Side-chain swaps in an antibody Fv against a Bacteroidota sugar epimerase

The target is a sugar epimerase from Bacteroidota: METPEFIKGGKHSDERGSLFFNNTFNAGHIKRIYCIENADTELIRGWTGHKIEQRWFSAVAGSFSIKLIKIDSWENPSPESEIIDYEIQSDTLDVLHMPKGYVSAIQAKTRGAKLLVMVDHALGEVNDDYRFPIDYFKRIS

The starting Fv, with heavy chain (HC) and light chain (LC) each numbered sequentially: VH: QITLKESGPTLVKPTQTLTLTCTVSGFSLTRYSVNWIRQPPGKALEWLGVIWSINIKYYNAAFMSRLTITKDNSKNQVVLTMNNMDPVDTATYYCARPLNYYRRSGFGYWGQGTLVTVSS VL: DIQMTQSPSSLSASVGDRVTITCKASQDIKKFLAWYQQKPGKAPKLLIYDASNRNTGVPDRFSGSGYGTDFTFTISSLQPEDIATYFCQQDLRFPYTFGQGTKLEIK

Modelled complex:
């Protein structure tokens, strides 16, 4: 069963600085990356999701709230769907796996936060972008 | 300037179908949802339903068997249709928009409302 | 459906008085509560959202507080122009539901 997975990373520091790593994460199927920096801590990017593509998120600066919903029907998803809330920080190189069939809402919790997004499909390989208005699904704190 | 304005008949006979049009200005129906809410005289407001920018609708279960909301983005219009009207449906009908586009948050913008009387 | 119970149903107070209105939700709605002012023959006006945030242009004398099921709306110093009906609304889940209202009058 495909459910989201939080893959804990690590950090090593010495007089040269810090090395952030994730030796549990297998990047062998990543075909594309991009980085998100929200304009402020109130902006929410979402709801965006994919039927085929997967996403892996890693905060490389600051922290983010990432809310996930498993979509029951892409044509008419329930507005009352359960929301799974994650916080991802940059103290270690943690990776959050978003399986196919989910939508996400992404909010920076600190100013200047940067989120690395990794994708298992190349740009334009499939037509797989699905979007719902921010006010579509129920609110959470 | 953001405005919403309800238009349509003010008198409807029992069993007839009510059609109200909400004309909007100052914002795009391709970005914002619009809600219909009514207020029977001297009573609390009742939320009827919503239409989102992506043309998905959600209705209050108490009304869903006779309620339809549609829209035309190019005309800036949202249309409420309610079948089989009854005197208890006499109310002021409002269309309203959420306060902002980046989270749910109260209804910040309302039309002036239109009183619809249902009587023989 | 989440029921919103508001009290008192009516209230009479003098200019300068502190006025308090309460709203109770039948289920936990966290902070997702709005307060509206409605004058006769007019549409509601949003005063407070998310329990405690004043909408743009709303005077400082209006405030709200609460979390969960019990919410309070306060006018710190009543003014003559505050004569209206006030009501709460939850926006946590559909259907959105409203309190019956509190009619505020000046003595």

Nothing here has been measured in an assay; all structures and effects on binding are a model's predictions.

Trial 1 swaps Y to N at HC position 102 and L to Y at LC position 92. By the model, the result is much more likely to bind, and both swaps carry forward. HC Y102 only grazes target I44 and I134, whereas the smaller asparagine rests against target L43 and makes a backbone-to-backbone hydrogen bond with I44. Next door, HC R103 gains a salt bridge to target D40. LC Y92 lies against target R139, which the leucine hardly reached, and aromatic rings often suit arginine's flat end. Either swap could account for the gain.

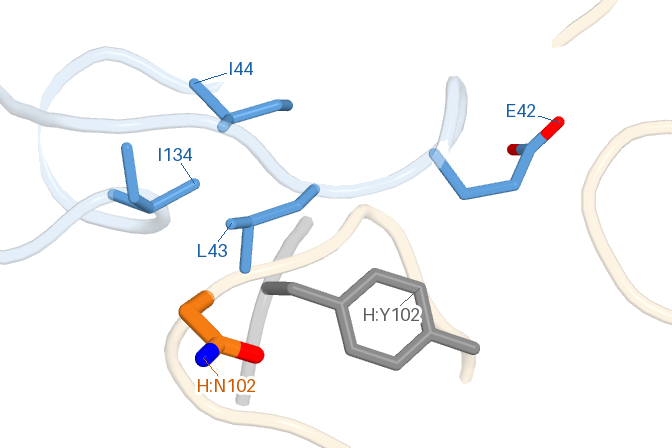
Y to N at HC position 102, with the old side chain gray, the new one orange, and target E42, L43, I44 and I134 blue. Each close-up shows one of several predicted models, with close polar atoms joined by dashes; a bond that most other predictions lack is treated as absent in the text.

Trial 2 changes W to A at HC position 52 and I to L at HC position 56. Predicted binding becomes far less likely than for the best design so far. HC W52 covers target P133, D135 and Y136 and hydrogen bonds to D135, while HC I56 touches target N76 and Y136. The variant cannot be placed reliably. Losing the broad indole is the obvious suspect, though it is not tested alone.

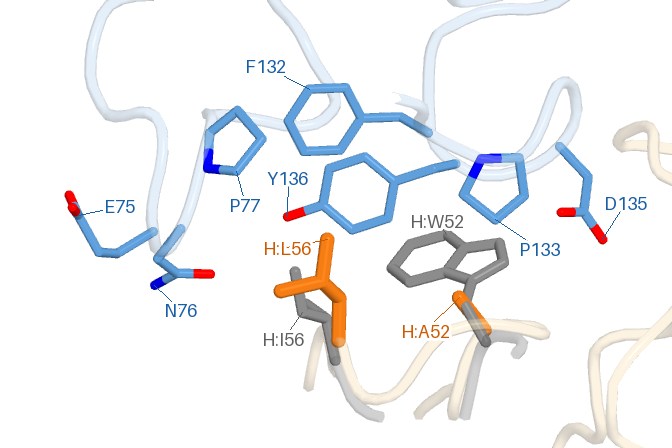
HC W52 to A and I56 to L, with target N76, P133, D135 and Y136.

Trial 3 pairs Y to H at HC position 58 with R to S at HC position 103. The model finds this much less likely to bind. HC Y58 sits against target P79, a common ring-on-proline arrangement, and serine cannot reproduce the salt bridge from HC R103 to target D40. Both could matter, but there is no dependable structure of the variant to check.

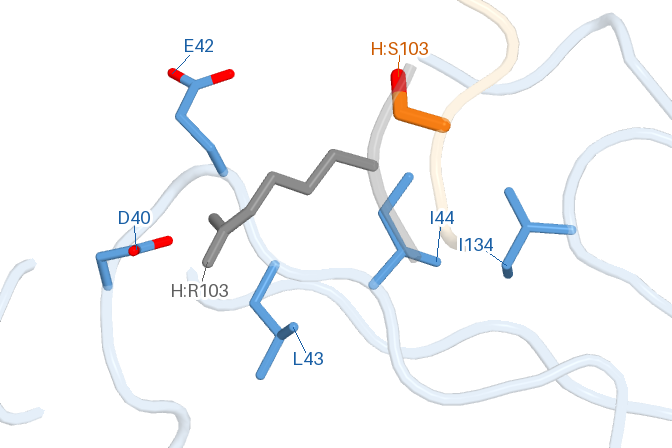
HC R103 to S near target D40 and L43, with the variant laid onto the earlier pose.

Trial 4 makes three swaps: R to L at HC position 103, and Y to E at LC positions 92 and 96. The modelled chance of binding falls steeply, and the binding geometry becomes uncertain. Leucine cannot pair with target D40, and the tyrosines had been lying against target R139 and K138. Glutamates look complementary to those basic residues, but charge may be a poor substitute for ring packing here.

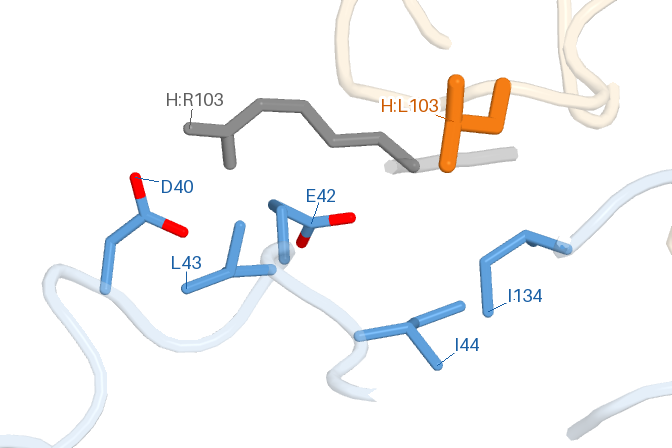
HC R103 to L near target D40 and L43, with the variant overlaid on the earlier pose.

Trial 5 combines R to S at HC position 103 with F to Y at LC position 32. This variant is far less likely to bind, by the model. The salt bridge to target D40 goes, and HC S103 instead bonds through its backbone to target R139. The LC ring shifts from target I140 to R139, while HC N102 loses target L43 and I44. That suggests the heavy-chain loop has slipped off its patch.

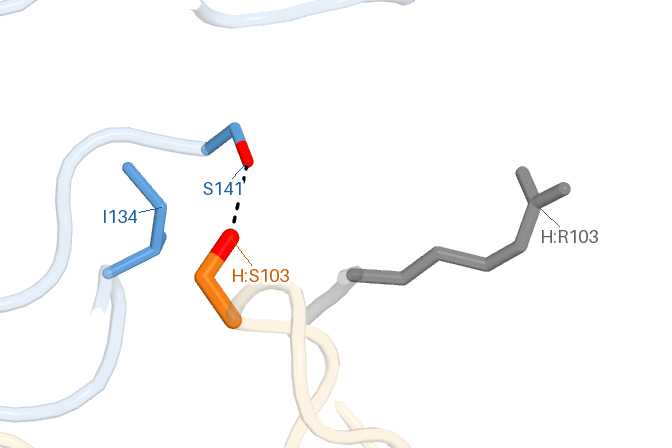
HC R103 to S near target I134 and S141, with the old binder laid onto the new pose.

Trial 6 swaps I to V at HC position 56, R to F at LC position 93 and F to I at LC position 94. The model makes binding much less likely. The shorter valine keeps target Y136 but loses N76. LC F93 removes a positive charge near target R139 yet makes little contact, and LC I94 retains target P79 and E80. HC R103 and R104 also lose some contact, but these modest changes do not clearly explain so large a drop.

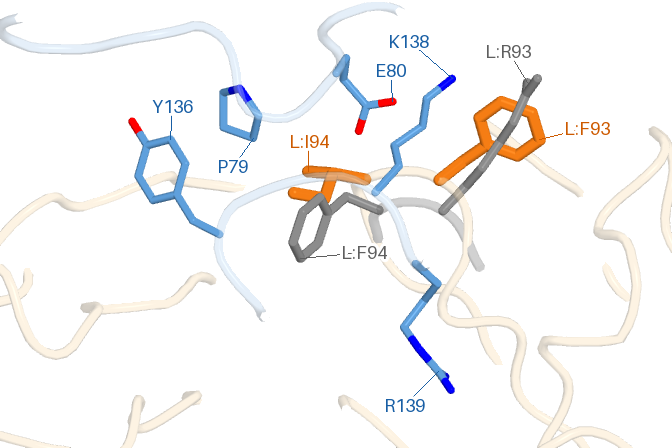
LC R93 to F and F94 to I, with target P79, E80, K138 and R139.

Trial 7 changes S to D at HC position 53, R to S at HC position 104 and S to W at HC position 105. The variant is predicted to be more likely to bind and becomes the best design so far. HC R104 had been close to target K138, so serine plausibly relieves repulsion; it fits against target D135 and hydrogen bonds through its backbone to R139. HC D53 has no stable contact and HC W105 only brushes the target, though neither can be denied a role. HC N102 gains a hydrogen bond to the target I44 backbone, HC R103 now leans on I44 instead of pairing with D40, and HC W52 gives up target P79.

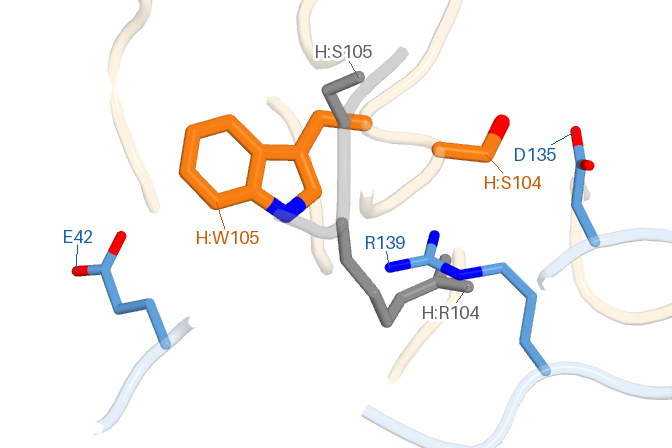
HC R104 to S and S105 to W near target E42, D135 and R139, with the old binder laid onto the new pose.

Trial 8 takes that design and swaps N to Y at HC position 102 and R to T at HC position 103. Binding is less likely, by the model. Tyrosine still touches target L43 but lacks asparagine's packing and hydrogen bond at I44, which threonine also fails to reach. Removing a positive charge near target R139 apparently does not make up for this.

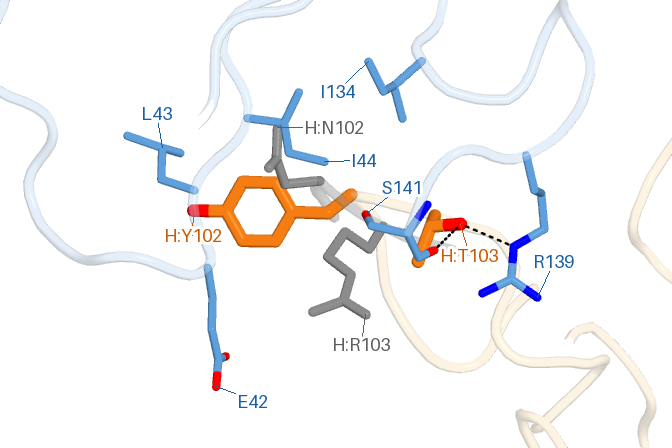
HC N102 to Y and R103 to T, with target L43, I44 and R139.

Trial 9 changes D to H at LC position 91, Y to F at LC position 92 and F to L at LC position 94. The model rates it about as likely to bind, so the swaps are not kept. LC F92 preserves the packing against target K138 and the backbone bond to R139, and LC L94 still covers target P79 and Y136. LC H91 loses the salt bridge to target R139, which seems dispensable in this combination, perhaps because LC D50 also supplies one.

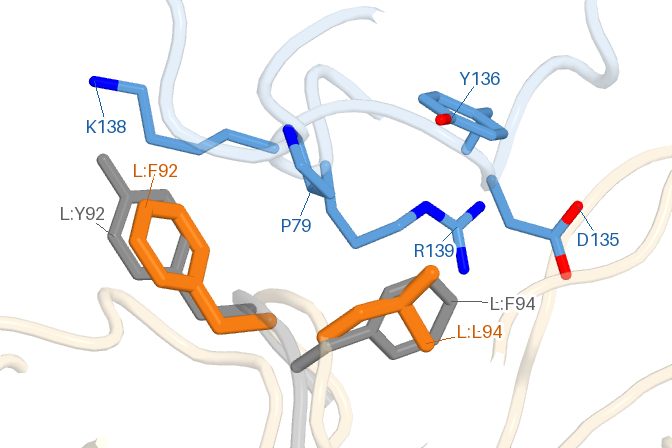
LC Y92 to F and F94 to L, with target P79, Y136, K138 and R139.

Trial 10 swaps Y to L at HC position 58 and D to W at LC position 50. The predicted likelihood of binding drops. Leucine maintains contact with target P79, although LC F94 loses it. Tryptophan gives up the salt bridge to target R139 and finds no lasting contact in return. The missing charge pair is a reasonable explanation, but poorer packing around the proline could contribute.

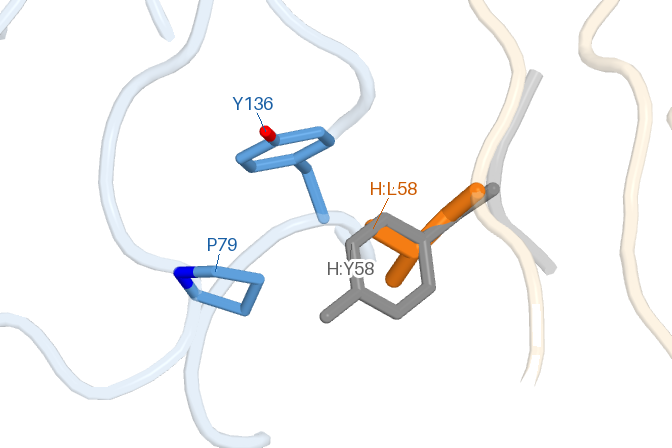
HC Y58 to L, with target P79 and Y136.

Trial 11 tries W to G at HC position 52 with F to H at LC position 32. By the model, binding is far less likely, and no trustworthy complex emerges. Glycine has no side chain to cover target P133, D135 and Y136, while histidine puts a more polar ring where LC F32 lay along target R139, I140 and S141. Together with trial 2, this points to HC W52 as a probable anchor.

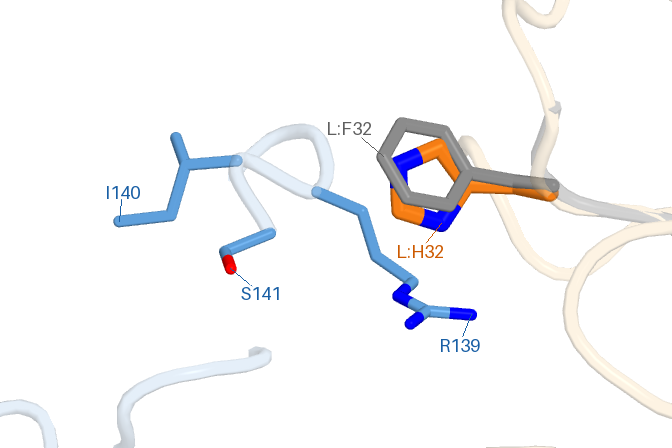
LC F32 to H near target R139, I140 and S141, with the variant laid onto the earlier pose.

Trial 12 swaps Y to F at HC position 58 and Y to V at LC position 92. This comes out much less likely to bind in the model. HC F58 still meets target P79, and LC V92 keeps its backbone bond to target R139 but no longer reaches K138. Since phenylalanine is tolerated at LC position 92 in trial 9, losing the ring may be the cost, although the missing HC hydroxyl cannot be excluded.

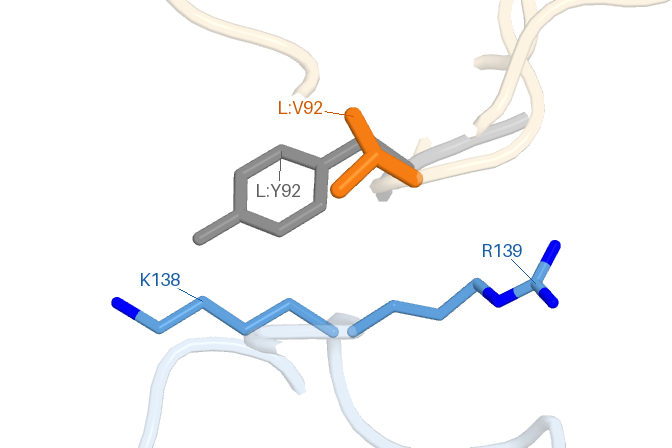
LC Y92 to V, with target K138 and R139.

Trial 13 changes N to G at HC position 102, F to Q at LC position 32 and R to W at LC position 93. The computed chance of binding is much lower. The swaps remove the asparagine that holds target I44, the ring along the target's last residues, and the salt bridge LC R93 now makes with target E80. The variant's placement is too uncertain to say which loss matters most.

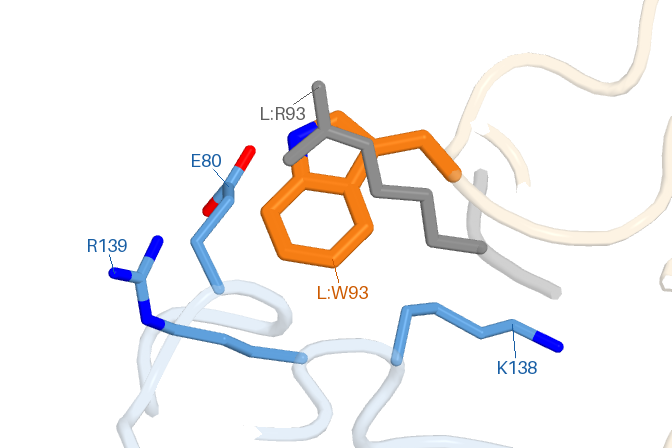
LC R93 to W, with target E80, K138 and R139.

Trial 14 swaps F to Y at LC position 32 and F to H at LC position 94. Predicted binding is about as likely as before, and the best design so far stands. The new rings add hydrogen bonds to the backbones of target S141 and Y136, respectively. Meanwhile LC Y32 loses target I140 and the heavy chain loses some contact with target I44, so gains and losses may cancel.

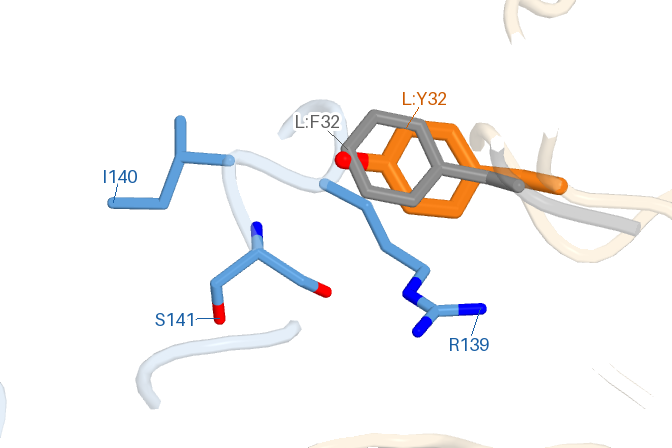
LC F32 to Y, with target R139, I140 and S141.

Trial 15 combines N to D at HC position 102, Y to L at LC position 92 and R to Y at LC position 93. The model judges it far less likely to bind. Aspartate loses target L43 and I44, perhaps because its side chain cannot donate a hydrogen bond and acidic target E42 is nearby. LC L92 still touches target K138 but lacks the backbone bond to R139, and LC Y93 meets target E80 without a salt bridge.

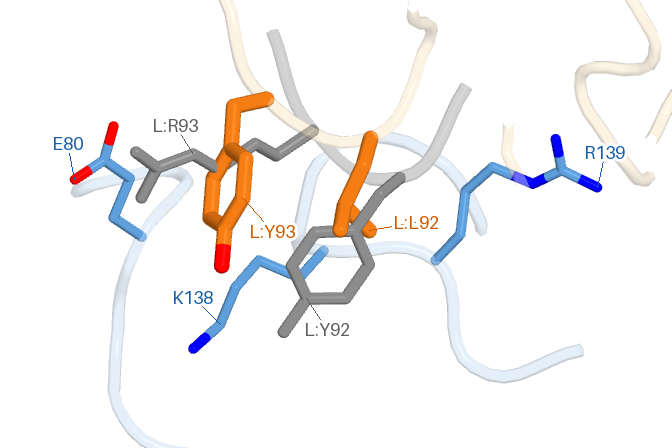
LC Y92 to L and R93 to Y, with target E80, K138 and R139.

Trial 16 swaps I to A at HC position 54, N to R at HC position 102 and F to Y at LC position 94. It is less likely to bind, by the model. Alanine seems too short to reach target F132 and P133, and the long arginine leaves target L43 and I44 and merely skims E42. LC Y94 adds a hydrogen bond to the target D135 backbone, apparently too little to compensate.

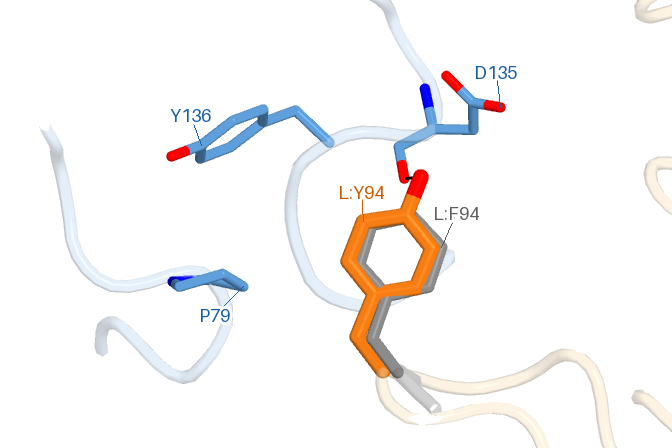
LC F94 to Y, with target P79, D135 and Y136.

The best design overall comes from trial 7 and is predicted to be far more likely to bind than the start. It carries HC N102 and LC Y92 from trial 1, plus HC D53, S104 and W105.

Its sequence: VH: QITLKESGPTLVKPTQTLTLTCTVSGFSLTRYSVNWIRQPPGKALEWLGVIWDINIKYYNAAFMSRLTITKDNSKNQVVLTMNNMDPVDTATYYCARPLNYNRSWGFGYWGQGTLVTVSS VL: DIQMTQSPSSLSASVGDRVTITCKASQDIKKFLAWYQQKPGKAPKLLIYDASNRNTGVPDRFSGSGYGTDFTFTISSLQPEDIATYFCQQDYRFPYTFGQGTKLEIK

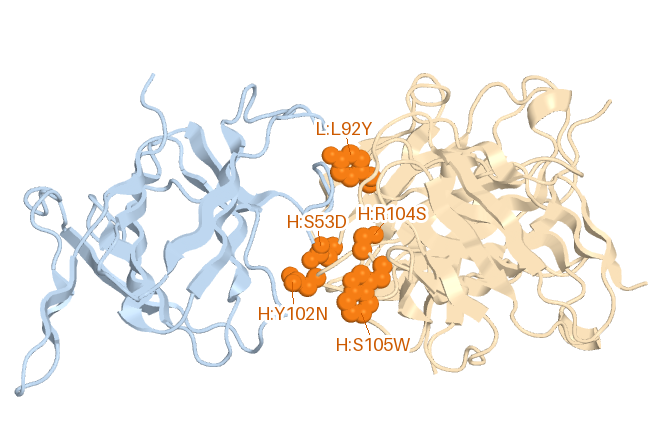
The final complex, with the target pale blue, the binder pale orange and side chains that differ from the start as orange spheres.

The predictions favor a binder that covers target F132, P133 and Y136 with large nonpolar side chains, here HC W52, I54 and I56, while HC Y58 and LC F94 meet target P79. They favor asparagine at HC position 102 against target L43 and I44, with HC R103 beside it, and probably a small neutral residue at HC position 104. Around the target's basic K138 and R139, they favor rings at LC positions 32 and 92 and an acid at LC position 50, with LC R93 pairing with target E80. LC positions 91 and 94 look more forgiving.

Because the swaps come in groups, these preferences remain inferences. The predictions argue against shrinking HC W52, replacing HC N102 or R103, removing the ring at LC position 92, or counting on extra hydrogen bonds to outweigh lost packing.